Student: The target is an acetyltransferase from Bacillus.

Target sequence: MDARIVQLTHGAEEYIKEIAELWSDNAAETADCELDEEEKTAVQEQIKQYMQSKYGAVFAATNEKHQAVGYAIASLKQDLVSNTLYGQIDEIYVAPEYRRQKMAGKIAAELLNWLERKNVSFVQVYVDTDNESALAFWEETGLEREFFVLSKY

Starting minibinder: MSRRKEVRFMARLMDGPELFPDGDLDEYVERIVRIFRRRGLDRLADAAERRYEAIRARNERERQ

This is the structural model for those sequences.
């Protein structure tokens, strides 16, 4: 199946609700955290902020029925040391039944193209310590491990 | 460790390219603060309130 990747813009807002559902699915899968309707509304509002900003981008992967089955979110951040912009890959998710179709690679390629057009000094992504498949995916894409973040809550 | 991952997911609601470029800042902040409090994420709720106050103060200075 040939997935279509669409960047959300002011004229293509039809996917906001579907992506909020995928965001909820992502949270349930990775953090045992299922969202209620008010929380999904907050996600929709956040997605709108990213898609409407020149410092953000939201991508949807769609199936043959024009339904969103994956998404990615990226932003431009200011690096305080170099005083330049860098690209943050904020989120990428594909529904489980679509994962064997290289869809994550297609979404990532579009997201990285967007970041390249923004002339960022570097790109980074945070990967959970127990997520070996995501680590392998990003390393195959060309990113390298830089440091570990340790925290106390 | 699902609590750590829950915190990271919920913290995403505070993040953004320009957290509040346009739209109703008050309503959004009230919503995410309510969400954080309901989930027992008081440190995130406090952080959201502080960031909102800082943005509001900056916007007021820029209008003058």
């Amino acid at each position: 199946m040939d997935a279509r990747i669409v960047q959300l813009t002011h004229g293509a807002e039809e996917y906001i609700k579907e992506i909020a559902e995928l965001w909820s699915d992502n949270a349930a899968e990775t953090a045992d955290c299922e969202l209620d309707e008010e929380e999904k509304t907050a996600v929709q509002e956040q997605i709108k902020q990213y898609m409407q900003s020149k410092y953000g981008a939201v991508f949807a992967a769609t199936n043959e029925k024009h339904q969103a089955v994956g998404y990615a979110i990226a932003s431009l951040k200011q690096d305080l040391v170099s005083n330049t912009l860098y690209g943050q890959i904020d989120e990428i998710y594909v529904a489980p039944e679509y994962r064997r179709q290289k869809m994550a690679g297609k979404i990532a390629a579009e997201l990285l193209n967007w970041l390249e057009r923004k002339n960022v000094s570097f790109v980074q992504v945070y990967v959970d310590t127990d997520n070996e498949s995501a680590l392998a995916f990003w390393e195959e894409t060309g990113l390298e491990r830089e440091f570990f973040v340790l925290s106390k809550y | 460790m699902s609590r750590r991952k829950e915190v990271r997911f919920m913290a995403r609601l505070m993040d953004g390219p320009e957290l509040f470029p346009d739209g109703d800042l008050d309503e959004y902040v009230e919503r995410i603060v309510r969400i954080f409090r309901r989930r027992g994420l008081d440190r995130l709720a406090d952080a959201a309130e502080r960031r909102y106050e800082a943005i509001r103060a900056r916007n007021e200075r820029e209008r003058q």

Every structure and outcome here comes from computation, with nothing measured in an assay.

The first candidate makes F9Y and R12P in the binder's first helix. What happens?

Tutor: F9 rests against target W23, N26, A27, T30 and A31, while R12 hydrogen-bonds to Q46 and Y50 and forms salt bridges with D90 and E91. With both replaced, predicted binding is far weaker, and no reliable pose emerges. Proline probably disrupts the helix, though tyrosine may contribute.

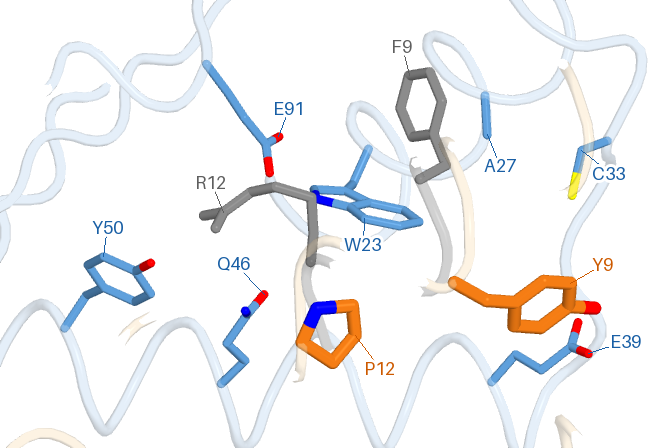
F9Y and R12P laid onto the earlier pose near target W23, A27, Q46 and E91, with old side chains gray, new ones orange and target residues blue. Here and below, any dashes link polar atoms that lie close in one sampled model; only those that persist from model to model count as bonds in the text.

Student: What about E6R with D15Y?

Tutor: Binder E6 touches target C33. D15, in the loop, makes a backbone hydrogen bond to target Q46 and pairs with K77, but sits near the like-charged D90. Predicted binding is essentially unchanged. The C33 and Q46 contacts survive, and losing both an attraction and a repulsion may even out.

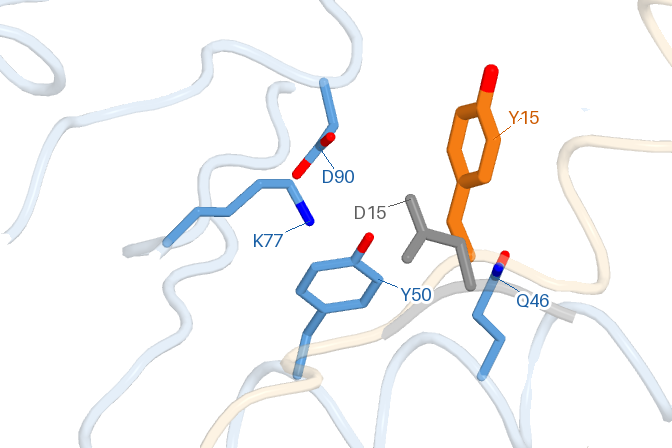
D15Y beside target Q46, Y50, K77 and D90.

Student: And F9P with R39I?

Tutor: F9 covers the target's W23 patch, and R39, in the second helix, binds target E39 and the E34 backbone. The calculation strongly disfavors this pair and cannot place the binder reliably. Losing a ring, straining a helix and removing a salt bridge could all matter.

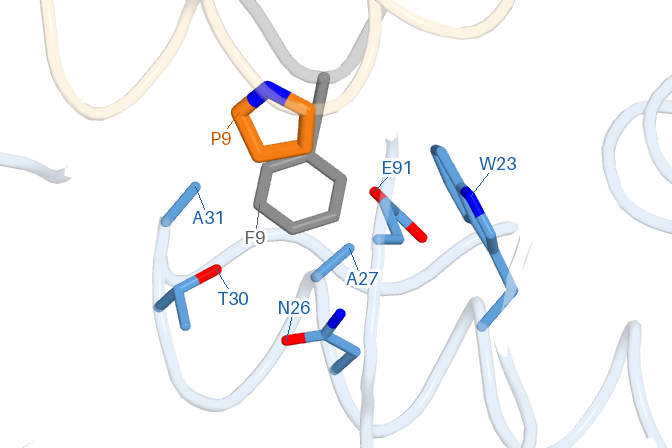
F9P near target W23, N26, A27, T30 and A31.

Student: Still from the starting design, what do L19F and D24E do?

Tutor: Neither L19, in the loop, nor D24, in the second helix, touches the target consistently. This candidate is predicted to bind more tightly and becomes the running best. F19 lies against target Q49, Y50, S53 and Y55, and E24 hydrogen-bonds to Q49. A broad ring suits tyrosine neighbors and glutamate reaches farther than aspartate, so either may help.

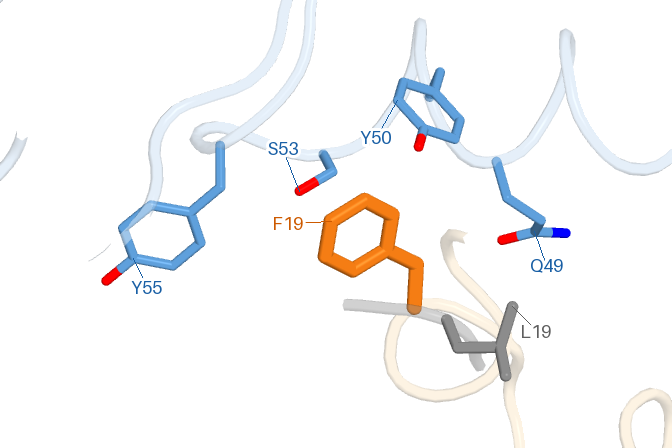
L19F beside target Q49, Y50, S53 and Y55.

Student: Suppose that design takes F19I and F20H.

Tutor: F19 has those new contacts, and its loop neighbor F20 leans on target E45 and Q49. Predicted binding is weaker. Neither replacement keeps a lasting contact, suggesting that branched isoleucine and the smaller, more polar histidine cover this surface poorly.

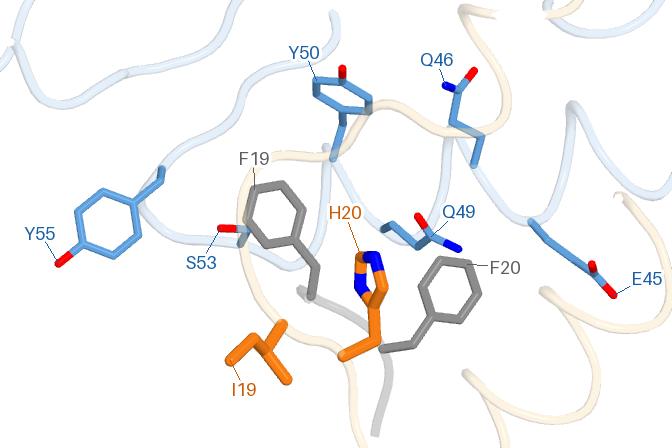
F19I and F20H near target E45, Q49, Y50 and Y55.

Student: How about R4L and K5Y, early in the first helix?

Tutor: R4 hydrogen-bonds to target S151 and lies against Y153, while K5 touches T30 and A31 and pairs with D130. These substitutions are expected to reduce affinity. L4 retains only target Y153, and Y5 only A31. The lost hydrogen bond and salt bridge are plausible causes.

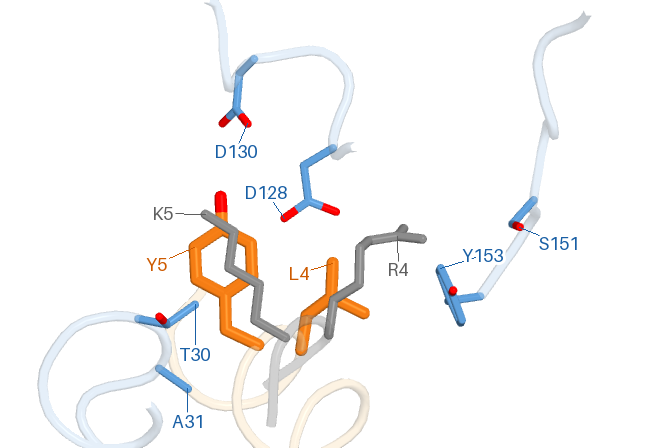
R4L and K5Y near target A31, D130, S151 and Y153.

Student: What if F9Y comes with F19L?

Tutor: F9 occupies the target's W23 patch, and F19 the surface around Y50 and Y55. The result is expected to be a weaker binder. Y9 keeps its neighbors and adds hydrogen bonds to target N26 and T30, but L19 merely grazes Q49. The lost loop packing may be responsible, although the hydroxyl could carry its own cost.

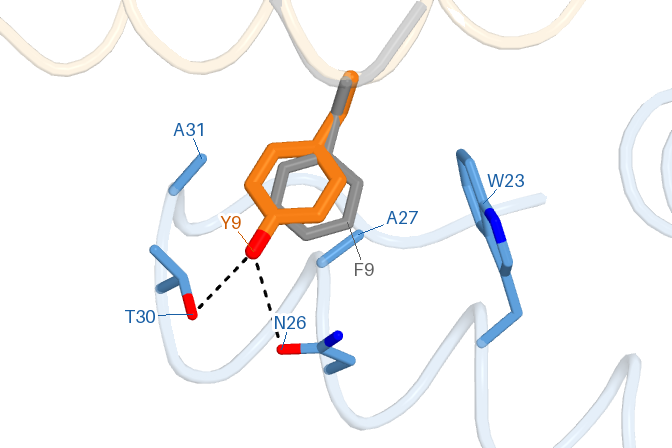
F9Y among target W23, N26, A27, T30 and A31.

Student: What comes of D15N with N59R?

Tutor: D15 now has its backbone bond to target Q46 and the unfavorable proximity to D90. N59, in the third helix, has no regular target contact. Predicted binding is stronger, so both substitutions join L19F and D24E in the running best. N15 keeps the Q46 bond, binder R12 and L13 gain contact with target W23, and R59 stays off the interface.

Student: Is removing the negative charge the explanation?

Tutor: It may help, but D15Y also removes it, with no net gain alongside E6R. Asparagine may suit the loop better, or R59 may act indirectly.

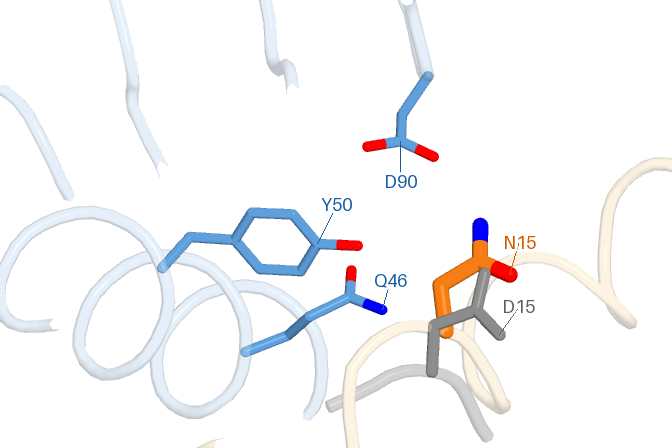
D15N near target Q46, Y50 and D90.

Student: From there, how do R12K and Y28R fare?

Tutor: R12 touches target W23, pairs with E91 and bonds through its backbone to Q46. Y28, in the second helix, rests on target A42, E45 and Q46. This candidate is predicted to bind much more weakly. K12 loses the W23 contact and the salt bridge, while R28 pairs with target E45 and bonds to the A42 backbone. Charge alone apparently cannot replace arginine's shape, tyrosine's ring, or both.

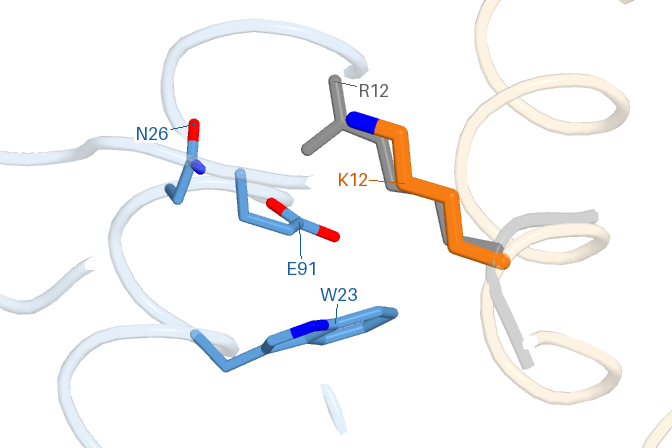
R12K near target W23, N26 and E91.

Student: And F9H with F20Y?

Tutor: F9 sits in the target's W23 patch, and F20 against E45 and Q49. The calculation disfavors the combination. H9 keeps most of its neighbors and hydrogen-bonds to target T30, while Y20 loses E45. The extra polarity may not repay the cost of shedding water.

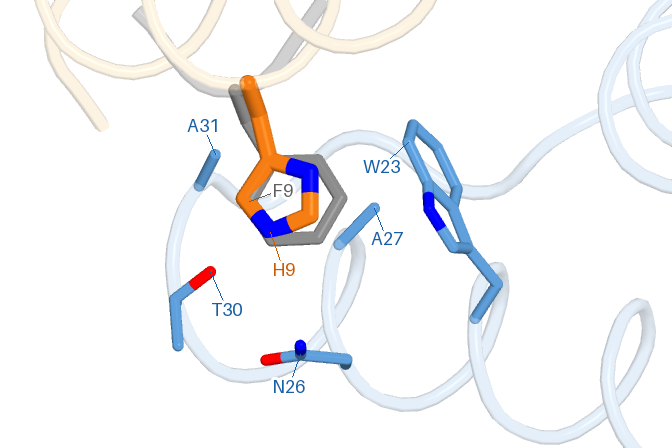
F9H among target W23, N26, A27, T30 and A31.

Student: What about G16W and F19L in the loop?

Tutor: G16 only brushes target Y50, while F19 spans Q49, Y50, S53, Y55 and G56. A large drop in affinity is predicted. W16 finds no stable contact, and L19 retains just target Y50 and Y55. Besides the lost ring, the loop may miss a backbone shape that glycine allows.

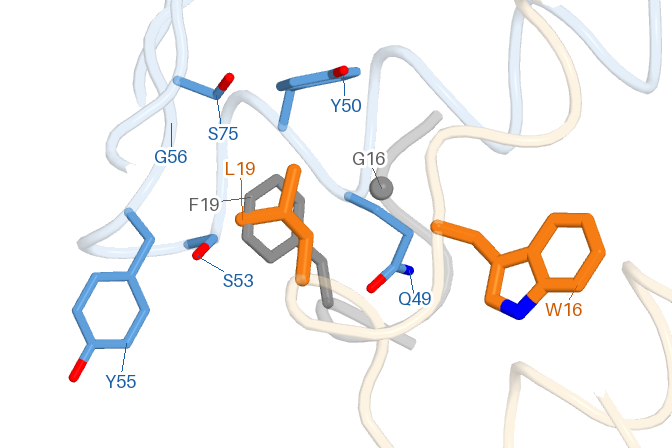
G16W and F19L near target Q49, Y50, S53, Y55 and G56.

Student: What happens with V7Q and R38K?

Tutor: V7 touches target Y153, and binder R38 forms salt bridges with target D36, E38 and E39. Expected affinity stays about level. Q7 hardly reaches Y153, but K38 still pairs with target D36 and E38. That suggests the valine contact is minor and either positive side chain serves at 38.

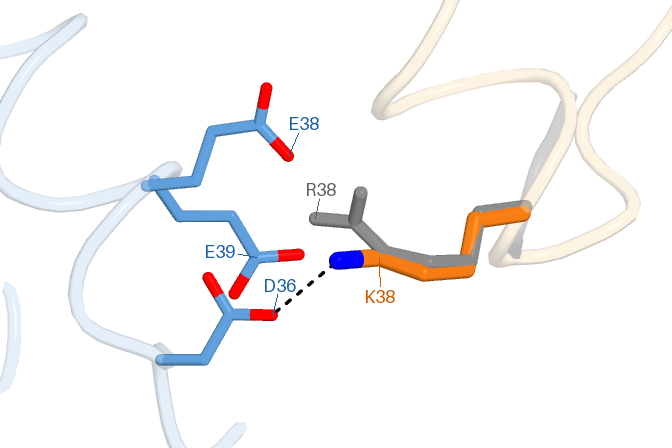
R38K facing target D36, E38 and E39.

Student: And E6R together with R12V?

Tutor: E6 contacts target C33, and R12 engages W23, Q46 and E91. Predicted binding is weaker. R6 keeps target C33 and adds A31, while V12 keeps its neighbors but cannot form the salt bridge. That loss is the likelier cause, since E6R also appears in a neutral candidate.

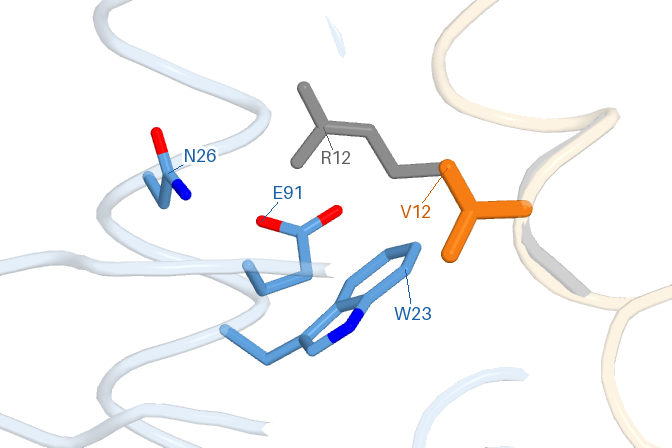
R12V near target W23, N26 and E91.

Student: What do R12D and R31E do?

Tutor: R12 pairs with target E91. R31, in the second helix, lies along target T41 and A42 and pairs with E38 and E45. This is expected to be a far weaker binder. D12 now sits near target E91 and E31 near target E38, so attraction probably gives way to repulsion at both sites.

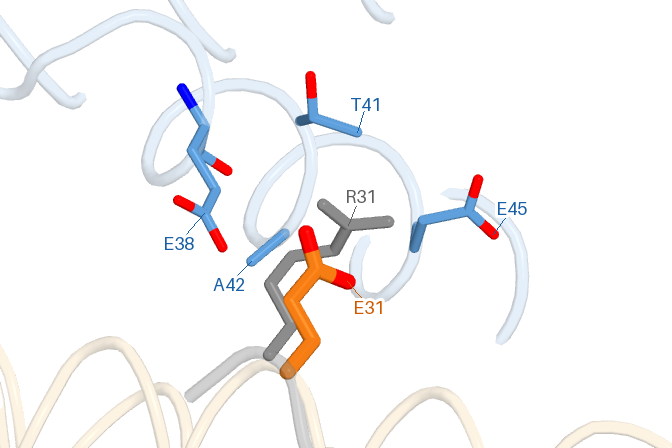
R31E near target E38, T41, A42 and E45.

Student: How about K5W with R31V?

Tutor: K5 touches target A31 and pairs with D130, while R31 bridges target E38 and E45. The pair is strongly disfavored by the calculation. W5 contacts target A31, D128 and D130 without a salt bridge, and V31 scarcely reaches E38 and A42. Nonpolar side chains seem poor partners for these acidic surfaces.

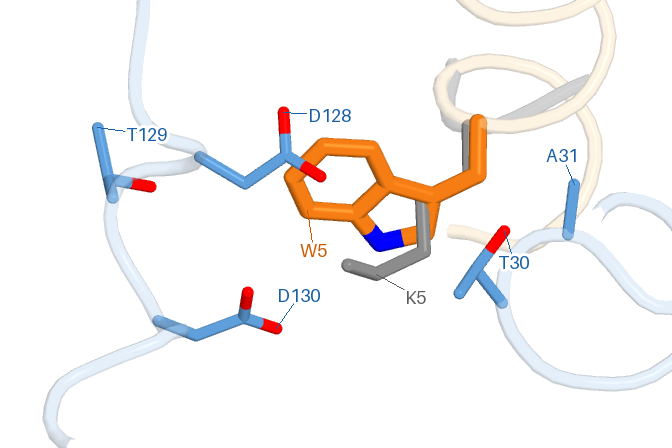
K5W near target A31, D128 and D130.

Student: And F9Y with R38G?

Tutor: F9 fills the W23 patch, and R38 binds the target's acidic D36, E38 and E39. Affinity is expected to fall. Y9 hydrogen-bonds to target N26 and the backbones of W23 and A27, while G38 loses contact. Glycine removes the salt bridges and may loosen the helix, so tyrosine's own effect remains unclear.

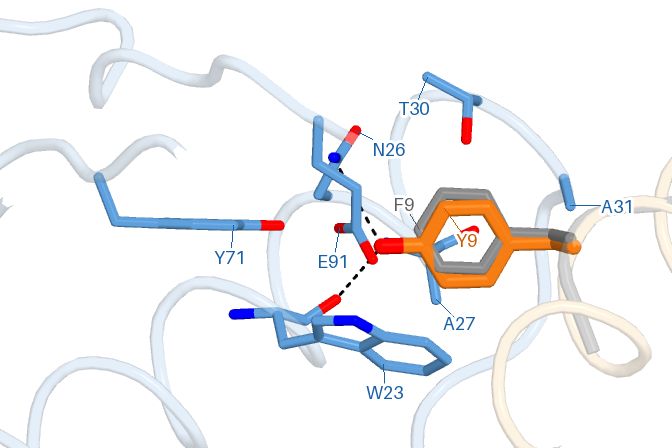
F9Y among target W23, N26, A27, T30 and A31.

Student: What about F20W with R39E?

Tutor: F20 rests on target E45 and Q49, and R39 binds target E39 and the E34 backbone. The candidate is predicted to bind more weakly. W20 keeps those neighbors and adds target Q46, but the binder's new glutamate sits near target D36 and E39. Repulsion probably outweighs any benefit from the larger ring.

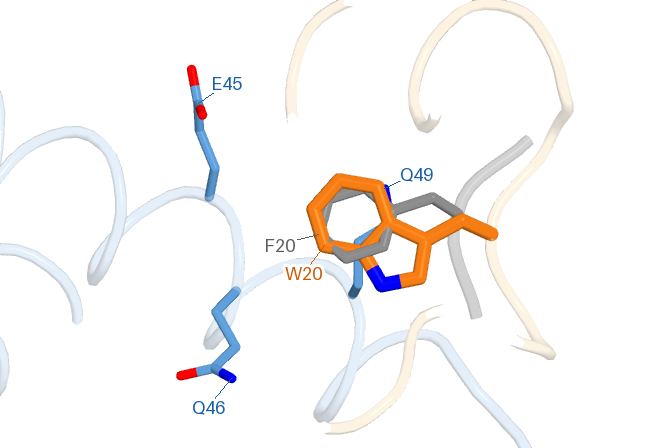
F20W beside target E45, Q46 and Q49.

Student: Which design comes out best overall?

Tutor: The one carrying D15N, L19F, D24E and N59R. It has a confidently modelled interface and is predicted to bind far more tightly than the start.

Final sequence: MSRRKEVRFMARLMNGPEFFPDGELDEYVERIVRIFRRRGLDRLADAAERRYEAIRARRERERQ

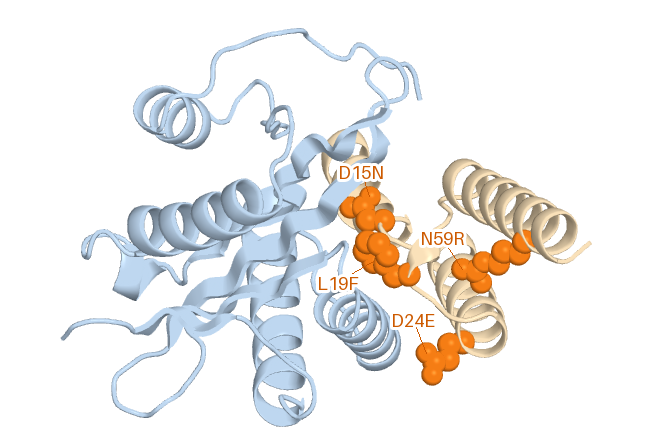
The final complex, with the target pale blue, the binder pale orange and side chains that differ from the start as orange spheres.

Student: So what does this target want from a binder?

Tutor: The predictions favor positive side chains facing its acidic residues: K5 toward target D130, R12 toward E91, R31 toward E38 and E45, and arginine or lysine at 38 with R39 toward the D36, E38 and E39 cluster.

They also favor well-fitted rings: F9 on the target's W23 patch, F19 against Y50 and Y55, F20 against E45 and Q49, and Y28 over A42. Polar contacts complete the modelled interface, with R4 bonding to target S151, a neutral N15 to Q46 and E24 to Q49. Positions 6 and 7 appear more tolerant.

The calculations argue against proline in the first helix, acidic or nonpolar replacements for the salt-bridging residues, aliphatic side chains at 19 and bulk at 16. No candidate with a more polar ring at 9 is favored, despite added hydrogen bonds. Since substitutions always come in pairs, each preference at a single position remains an inference.